Side-chain preferences of a minibinder against a DUF3841 protein

A phenylalanine on a helix, met by several binder side chains at once, is the most distinctive residue of this site on the DUF3841 domain-containing protein from Pseudonocardiaceae.

Target sequence: MLLWSFQPLARIAELRRTRELVGSWEHVPASSGEAILGAYRAMVAAMERAGVPTHGRPPVWAWGGARGVTLEDAHSLVGEPLWAGWATVEFTAPAELVLATDYGAWNDDLAARFTGAAPHPPPWDVPTPIGEELVQVCLPVLRAEWVREVRPLPRSAREVSDWSARV

Starting minibinder, 65 residues: SRKMKIAFLKMTNDFVFFMDENLSKGGPEAYLEFLREELRRQGFSEEEVDELISAFVERFKQRLL

Computed backbone of the complex, before any changes:
């Protein structure tokens, strides 16, 4: 399955050194503590129910869809942190390790837990298969041998112009 | 539009994960003005900015108001 992940350059250096990229509970912000951790634990449980072994770690986030990801997608989804040095990691993962999620439902579920509102339908309870459109996915790991290409993202407005001229 | 939907989801995600940090810099009103400026920088019209901010405030009013 062809996928794309937006990663800081430091994480890509780690991927090259250790041969894998995994989630870490220390990187899950705890400003609302149990609400955010509850959502991540529910996601891990859903991955396990789908037959995706997590080894007790939170997911690695990626994007699927036959149209792929654009510079506009990277800018919209990452935002201002792009200028700190990021890249798009294009990779092919075993389909049995991938759980598709509804990005809107994920954010709505997080918001509902955060505000104490009524439960929102879970992000993995979406019947839509991966097609042409951009879809968020979860993986237990991103392995270095899956990587097809690493494309650095622009680090300034000037680089954005140069990037657009090449694509 | 798709661009507005993605912007709203990003605003939601950033607030949920970084509320304490984001509000520590002058409280809810200062943060909402920061979001307006960010949306203008992304090229949204004033009408689009008002729509996005109104939806955001409605969702998080217990934290912002």
């Amino acid at each position: 399955m062809l996928l794309w992940s937006f990663q800081p350059l430091a994480r890509i250096a780690e991927l090259r050194r250790t041969r894998e990229l995994v989630g870490s509970w220390e990187h899950v912000p705890a400003s609302s503590g149990e609400a955010i951790l509850g959502a991540y634990r529910a996601m891990v449980a859903a991955m396990e129910r789908a037959g995706v072994p997590t080894h007790g770690r939170p997911p690695v986030w990626a994007w699927g869809g036959a149209r792929g990801v654009t510079l506009e997608d990277a800018h919209s989804l990452v935002g201002e942190p792009l200028w700190a040095g990021w890249a798009t990691v294009e990779f092919t993962a075993p389909a049995e390790l991938v759980l598709a999620t509804d990005y809107g439902a994920w954010n709505d579920d997080l918001a509902a837990r955060f505000t104490g509102a009524a439960p929102h339908p879970p992000p993995w309870d979406v019947p839509t298969p991966i097609g042409e459109e951009l879809v968020q996915v979860c993986l237990p790991v991103l392995r270095a041998e899956w990587v097809r290409e690493v494309r650095p993202l622009p680090r300034s407005a000037r680089e954005v112009s140069d990037w657009s001229a090449r694509v | 539009s798709r661009k507005m939907k993605i912007a709203f989801l990003k605003m939601t995600n950033d607030f949920v994960f970084f509320m304490d940090e984001n509000l520590s810099k002058g409280g809810p009103e200062a943060y909402l003005e920061f979001l307006r400026e960010e949306l203008r920088r992304q090229g949204f019209s004033e009408e689009e900015v008002d729509e996005l901010i109104s939806a955001f405030v409605e969702r998080f009013k217990q934290r912002l108001l």

That phenylalanine, target F114, contacts F15, V16 and M19 of binder helix 1 and F60 and R63 of helix 3. Below, residues belong to the binder unless marked as the target's, and each mutant is compared with the working design, the best so far. All structures and binding effects are computed predictions, not experimental observations.

1. Swapping R to Y at position 2 and K to L at position 10 is predicted to be deleterious. In helix 1, R2 forms a salt bridge with target D73, while K10 rests on target L77 and V78. The mutant has no reliable pose, so neither swap can be singled out.

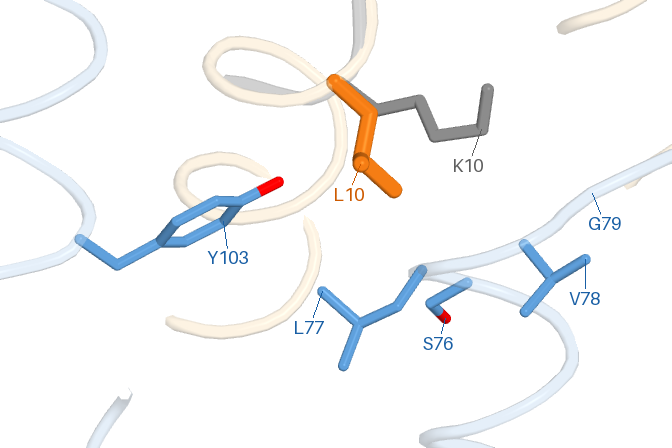
K to L at position 10, overlaid on the earlier pose, with the old side chain gray, the new one orange and target residues including L77 and V78 blue. Throughout, dashed lines are the polar contacts of just the one model drawn; some don't hold up in repeat predictions, and the text doesn't count them.

2. With L to F at position 9 and D to F at position 20, the mutant underperforms in silico. L9 lies against target Y103, G104 and N107, whereas D20 only grazes target S31. The rings may be too bulky, but their placement is uncertain.

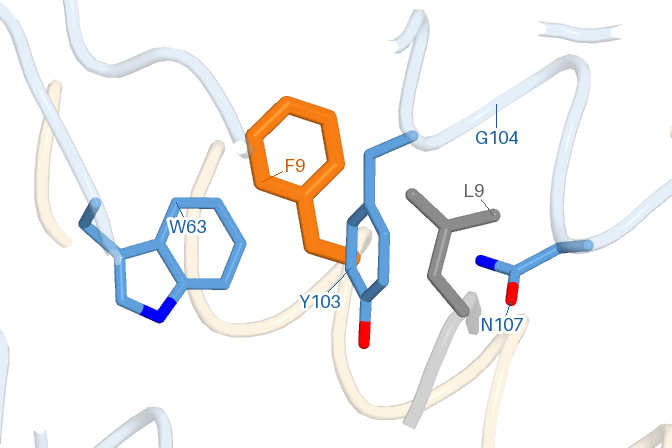
L to F at position 9, beside target Y103, G104 and N107.

3. Changing K to E at position 10 and F to Q at position 60 is expected to give a weaker binder. The first swap reverses a charge beside target L77 and V78; the second removes a helix 3 ring from target A111, F114 and T115. No dependable pose emerges, and either loss could matter.

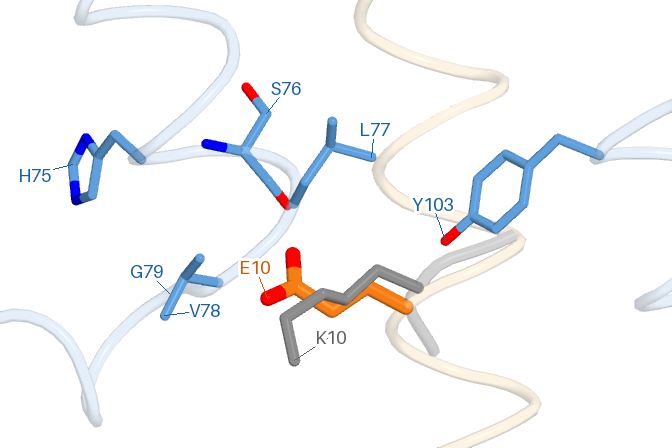
K to E at position 10, overlaid on the earlier pose near target L77 and V78.

4. Together, K to Y at position 10, F to D at position 60 and Q to V at position 62 are predicted to be damaging. Q62 only brushes target T115, so the firmer contacts of K10 and F60 seem the likelier losses. The pose is unresolved, but aspartate would probably suit the largely nonpolar surroundings of F60 poorly.

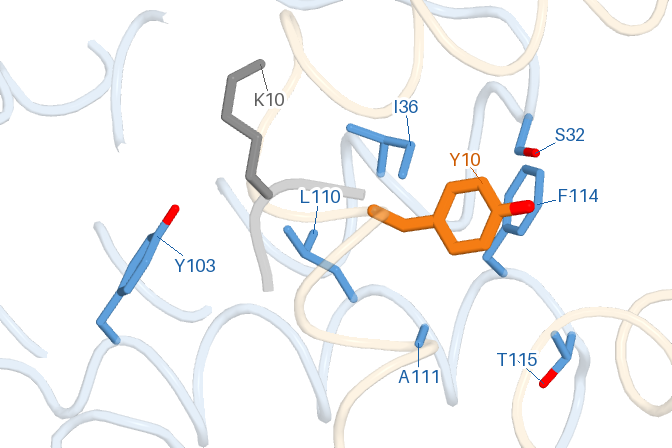
K to Y at position 10, overlaid on the earlier pose, with target residues including Y103 and L110.

5. The mutant carrying R to K at position 2, E to H at position 38 and R to F at position 63 outperforms in silico and becomes the working design. K2 makes no steady contact, giving up the bridge to target D73 but also a like-charge approach to target R67. In helix 2, H38 rests on target E80, which E38 presumably repels. F63 trades a hydrogen bond to the backbone of target F114 for packing across both F114 and T115, while F60 leaves target A111. Charge relief and nonpolar packing may both contribute.

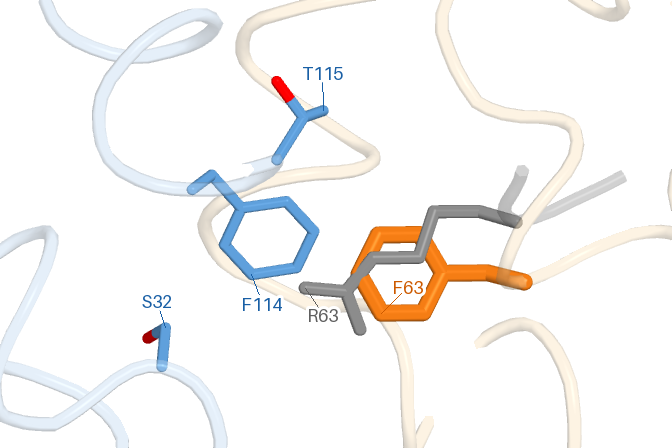
R to F at position 63, beside target F114 and T115.

6. On its own, R to L at position 59 is predicted to be strongly deleterious. R59, in helix 3, pairs with target D108 and lies against target A111. Leucine cannot form that salt bridge, which probably explains why the mutant lacks a convincing pose.

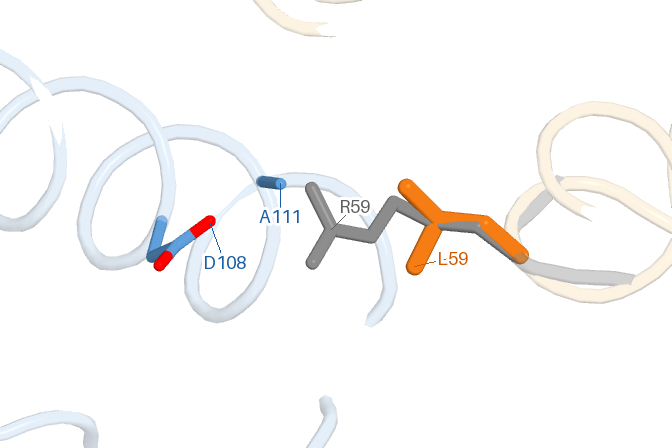
R to L at position 59, overlaid on the earlier pose near target D108 and A111.

7. A single swap, F to N at position 18, is predicted to be beneficial and is carried forward. F18 leans on target P29 in a loop, whereas N18 has no lasting partner. Elsewhere, T12 gains contact with target N107 and F60 regains target A111, suggesting that the binder seats better without this ring.

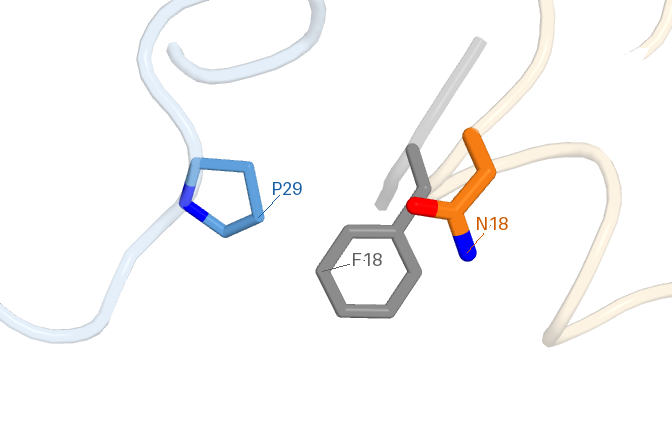
F to N at position 18, near target P29.

8. Combining F to Q at position 17, D to S at position 20 and R to W at position 59 is expected to yield a much weaker binder. D20 scarcely reaches target S31, but F17 covers target P29, I36 and L110, and R59 bridges to target D108. The mutant cannot be placed reliably, plausibly because it sacrifices both hydrophobic packing and a charge pair.

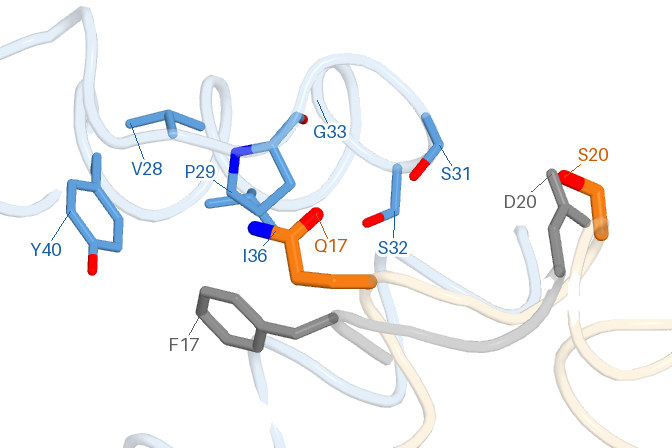
F to Q at position 17 and D to S at position 20, overlaid on the earlier pose near target P29, S31 and I36.

9. The pairing of F to I at position 17 with Q to Y at position 62 underperforms badly in silico. Isoleucine is hydrophobic but may not span target P29, I36 and L110 as the ring does. Q62 by now packs against target T115 and hydrogen-bonds to its backbone, so without a trustworthy pose either swap could be responsible.

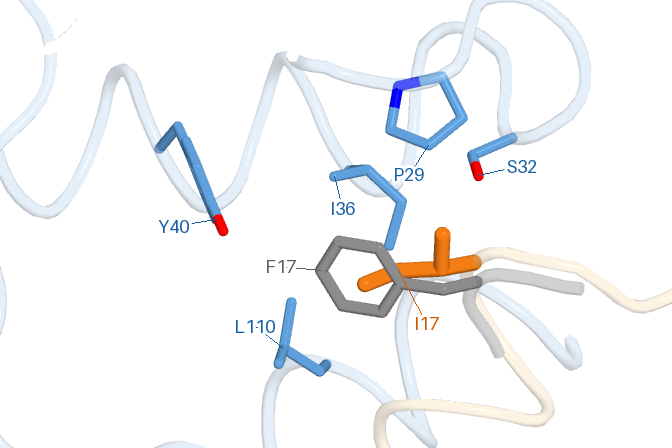
F to I at position 17, with target P29, I36 and L110.

10. Swapping K to L at position 2, F to L at position 17 and F to S at position 63 is predicted to be highly damaging. In the working design, K2 now forms a salt bridge with target E133. That charge disappears along with the rings facing target I36 and F114, and no clear pose survives to separate the effects.

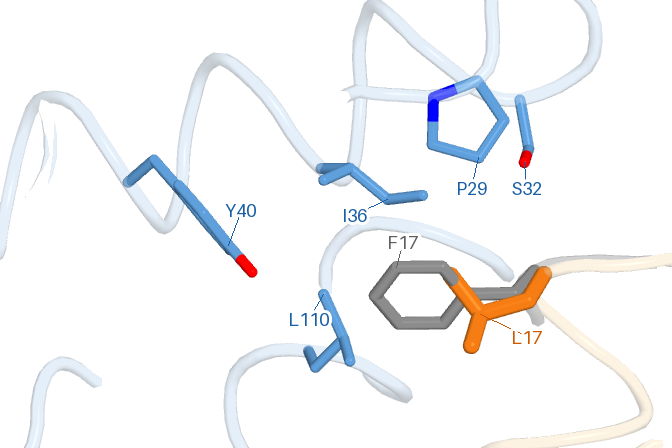
F to L at position 17, overlaid on the earlier pose near target P29, I36 and L110.

11. With K to R at position 2 and R to F at position 59, a far weaker binder is expected. Arginine keeps the charge that K2 offers target E133, but phenylalanine cannot pair with target D108. Although the pose is uncertain, the parallel with mutant 6 points to position 59.

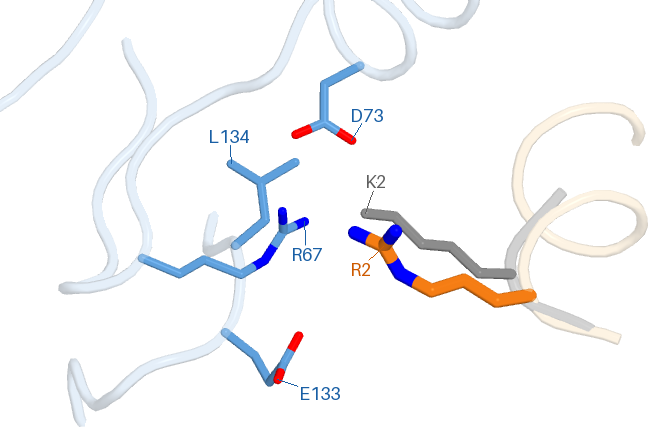
K to R at position 2, with target R67, D73 and E133.

12. Changing K to R at position 3 and L to N at position 9 is predicted to be advantageous, and both swaps enter the working design. R3, like K3, only skims target E72. N9 keeps target Y103 and N107 but loses target G104 and a backbone hydrogen bond to N107. F17 also leaves target P29, and F63 leaves target T115. These contacts do not explain the gain.

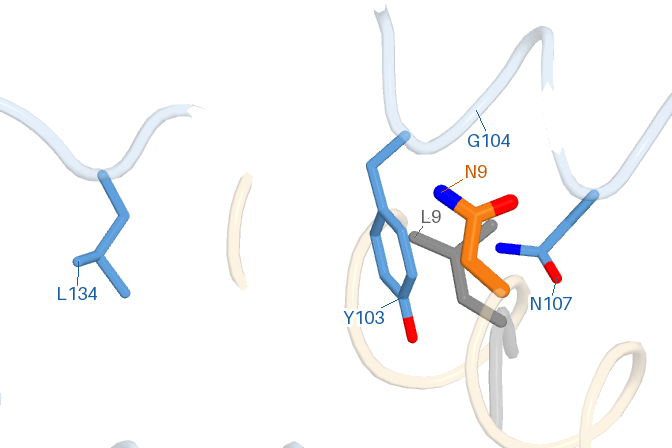
L to N at position 9, beside target Y103, G104 and N107.

13. The mutant with K to R at position 2, F to M at position 15 and Q to Y at position 42 underperforms in silico. Y42 turns a marginal helix 2 contact into packing against target H75 and G79, with a hydrogen bond to the H75 backbone. R2 recovers target D73 but again approaches target R67, M15 hardly reaches target F114, and D20 loses a hydrogen bond to target S31. These costs may outweigh the gains.

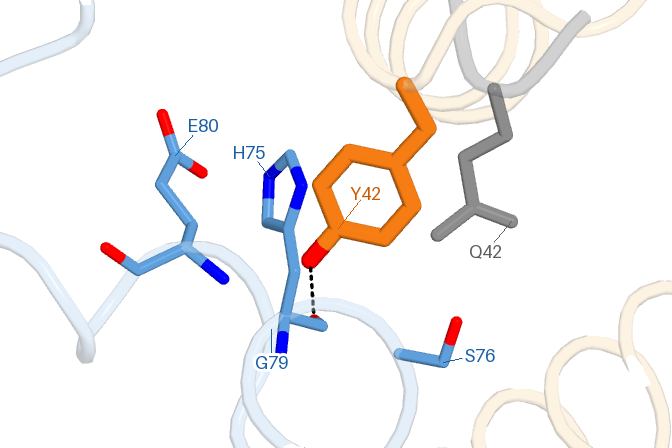
Q to Y at position 42, beside target H75, S76 and G79.

14. Together, K to H at position 2, N to Y at position 9 and F to N at position 63 are predicted to be severely deleterious. Position 2 stays peripheral, Y9 adds target G104, and N63 still touches target F114, though without an aromatic face. That change may matter, as may the separation of D20 from target S31 and Q62 from target T115.

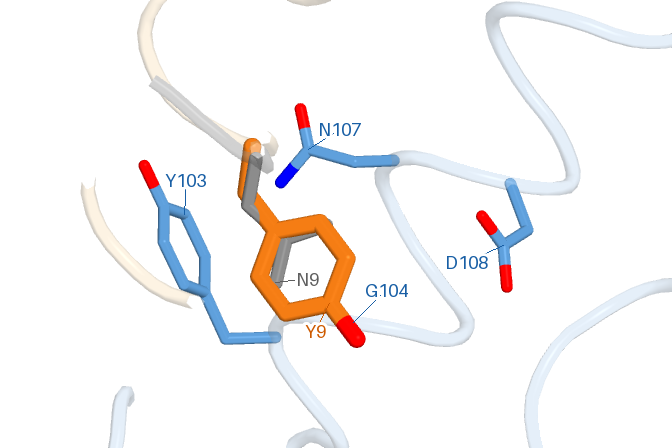
N to Y at position 9, beside target Y103, G104 and N107.

15. Swapping F to L at position 17, F to W at position 60 and F to N at position 63 is expected to make a much weaker binder. L17 exchanges target I36 for target P29 and S32, while W60 keeps the partners of F60. N63 only grazes target F114, F15 loses it, and K10 drops a hydrogen bond to target V78. New contacts at K2, R3 and Q42 apparently cannot offset the thinner hydrophobic packing.

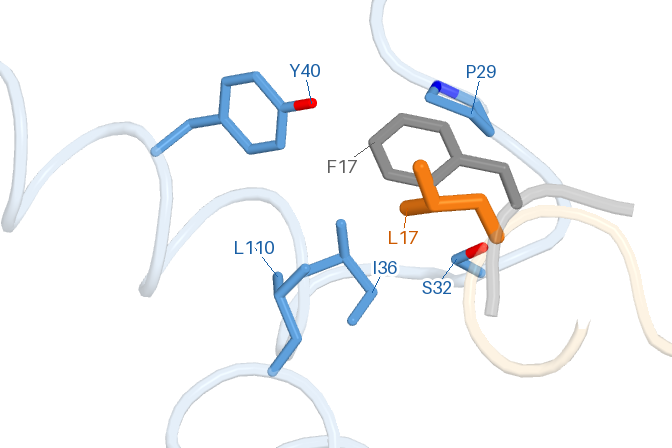
F to L at position 17, with target P29, S32 and I36.

16. Combining T to Q at position 12 with V to W at position 16 is predicted to be very damaging. Q12 stays on target N107. W16 reaches target L110 and A111 as well as F114, but the backbone hydrogen bond to target S32 disappears, as do the K10 hydrogen bond and F15 packing. The large indole may displace helix 1.

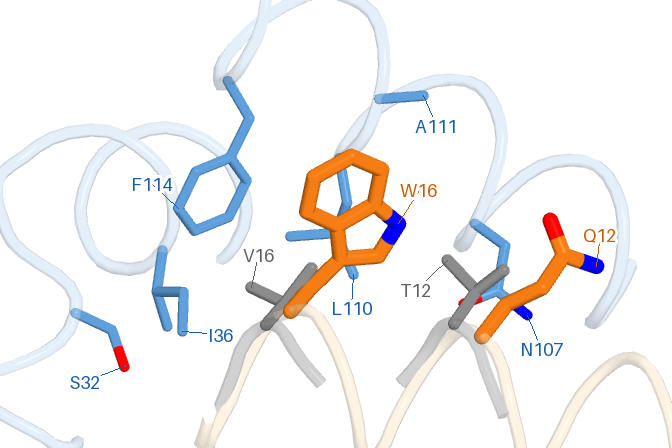
V to W at position 16 and T to Q at position 12, with target N107, L110 and F114.

17. With R to N at position 3 and N to E at position 9, the mutant underperforms sharply in silico. R3 has little contact with target E72, whereas N9 sits against target Y103 and N107. No reliable pose results; the added negative charge may be unwelcome near target D108.

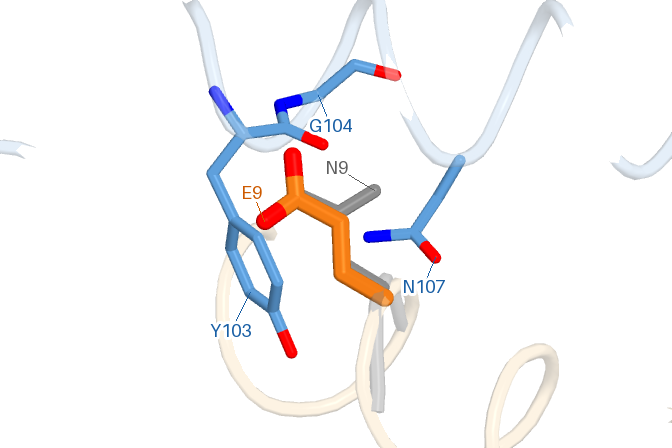
N to E at position 9, overlaid on the earlier pose near target Y103 and N107.

18. Alone, F to T at position 60 is predicted to be strongly deleterious. F60 spans target A111, F114 and T115, while T60 holds no steady contact. F63 regains target T115, but that seems a poor substitute for the missing ring.

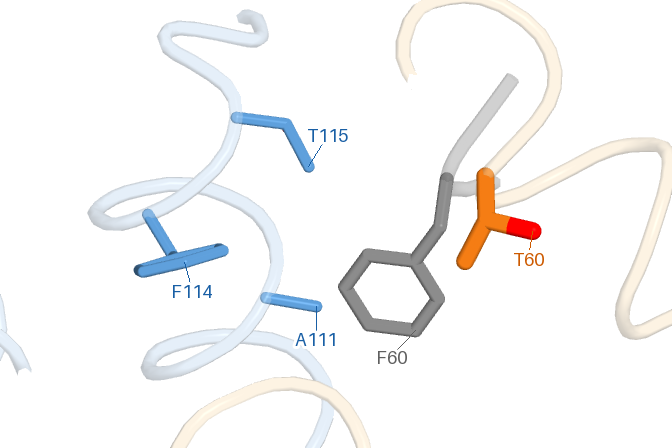
F to T at position 60, beside target A111, F114 and T115.

The best design is mutant 12, expected to be a far stronger binder than the start. It carries K2, R3, N9, N18, H38 and F63.

Final sequence: SKRMKIAFNKMTNDFVFNMDENLSKGGPEAYLEFLREHLRRQGFSEEEVDELISAFVERFKQFLL

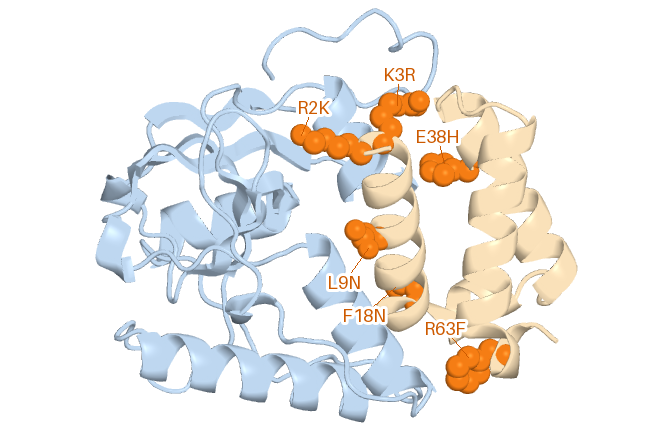
The final complex, with the target pale blue, the binder pale orange and side chains that differ from the start as orange spheres.

The predictions favor a binder that surrounds target F114 with hydrophobic side chains: F15, a compact V16, M19, F60 and F63. Single swaps most clearly support an aromatic ring at position 60, arginine at 59 opposite target D108, and asparagine over phenylalanine at 18. Combined swaps suggest keeping F17 against target I36, K10 against target L77 and V78, and a modest, uncharged residue at 9. Hydrogen bonds from N13 to target N107 and D20 to target S31 add polar support. The predictions disfavor a small polar residue at 60 or loss of the charge at 59 and, more tentatively, bulky rings at 9 or 16, polar replacements for F63, and acidic residues at 9, 10 or 38.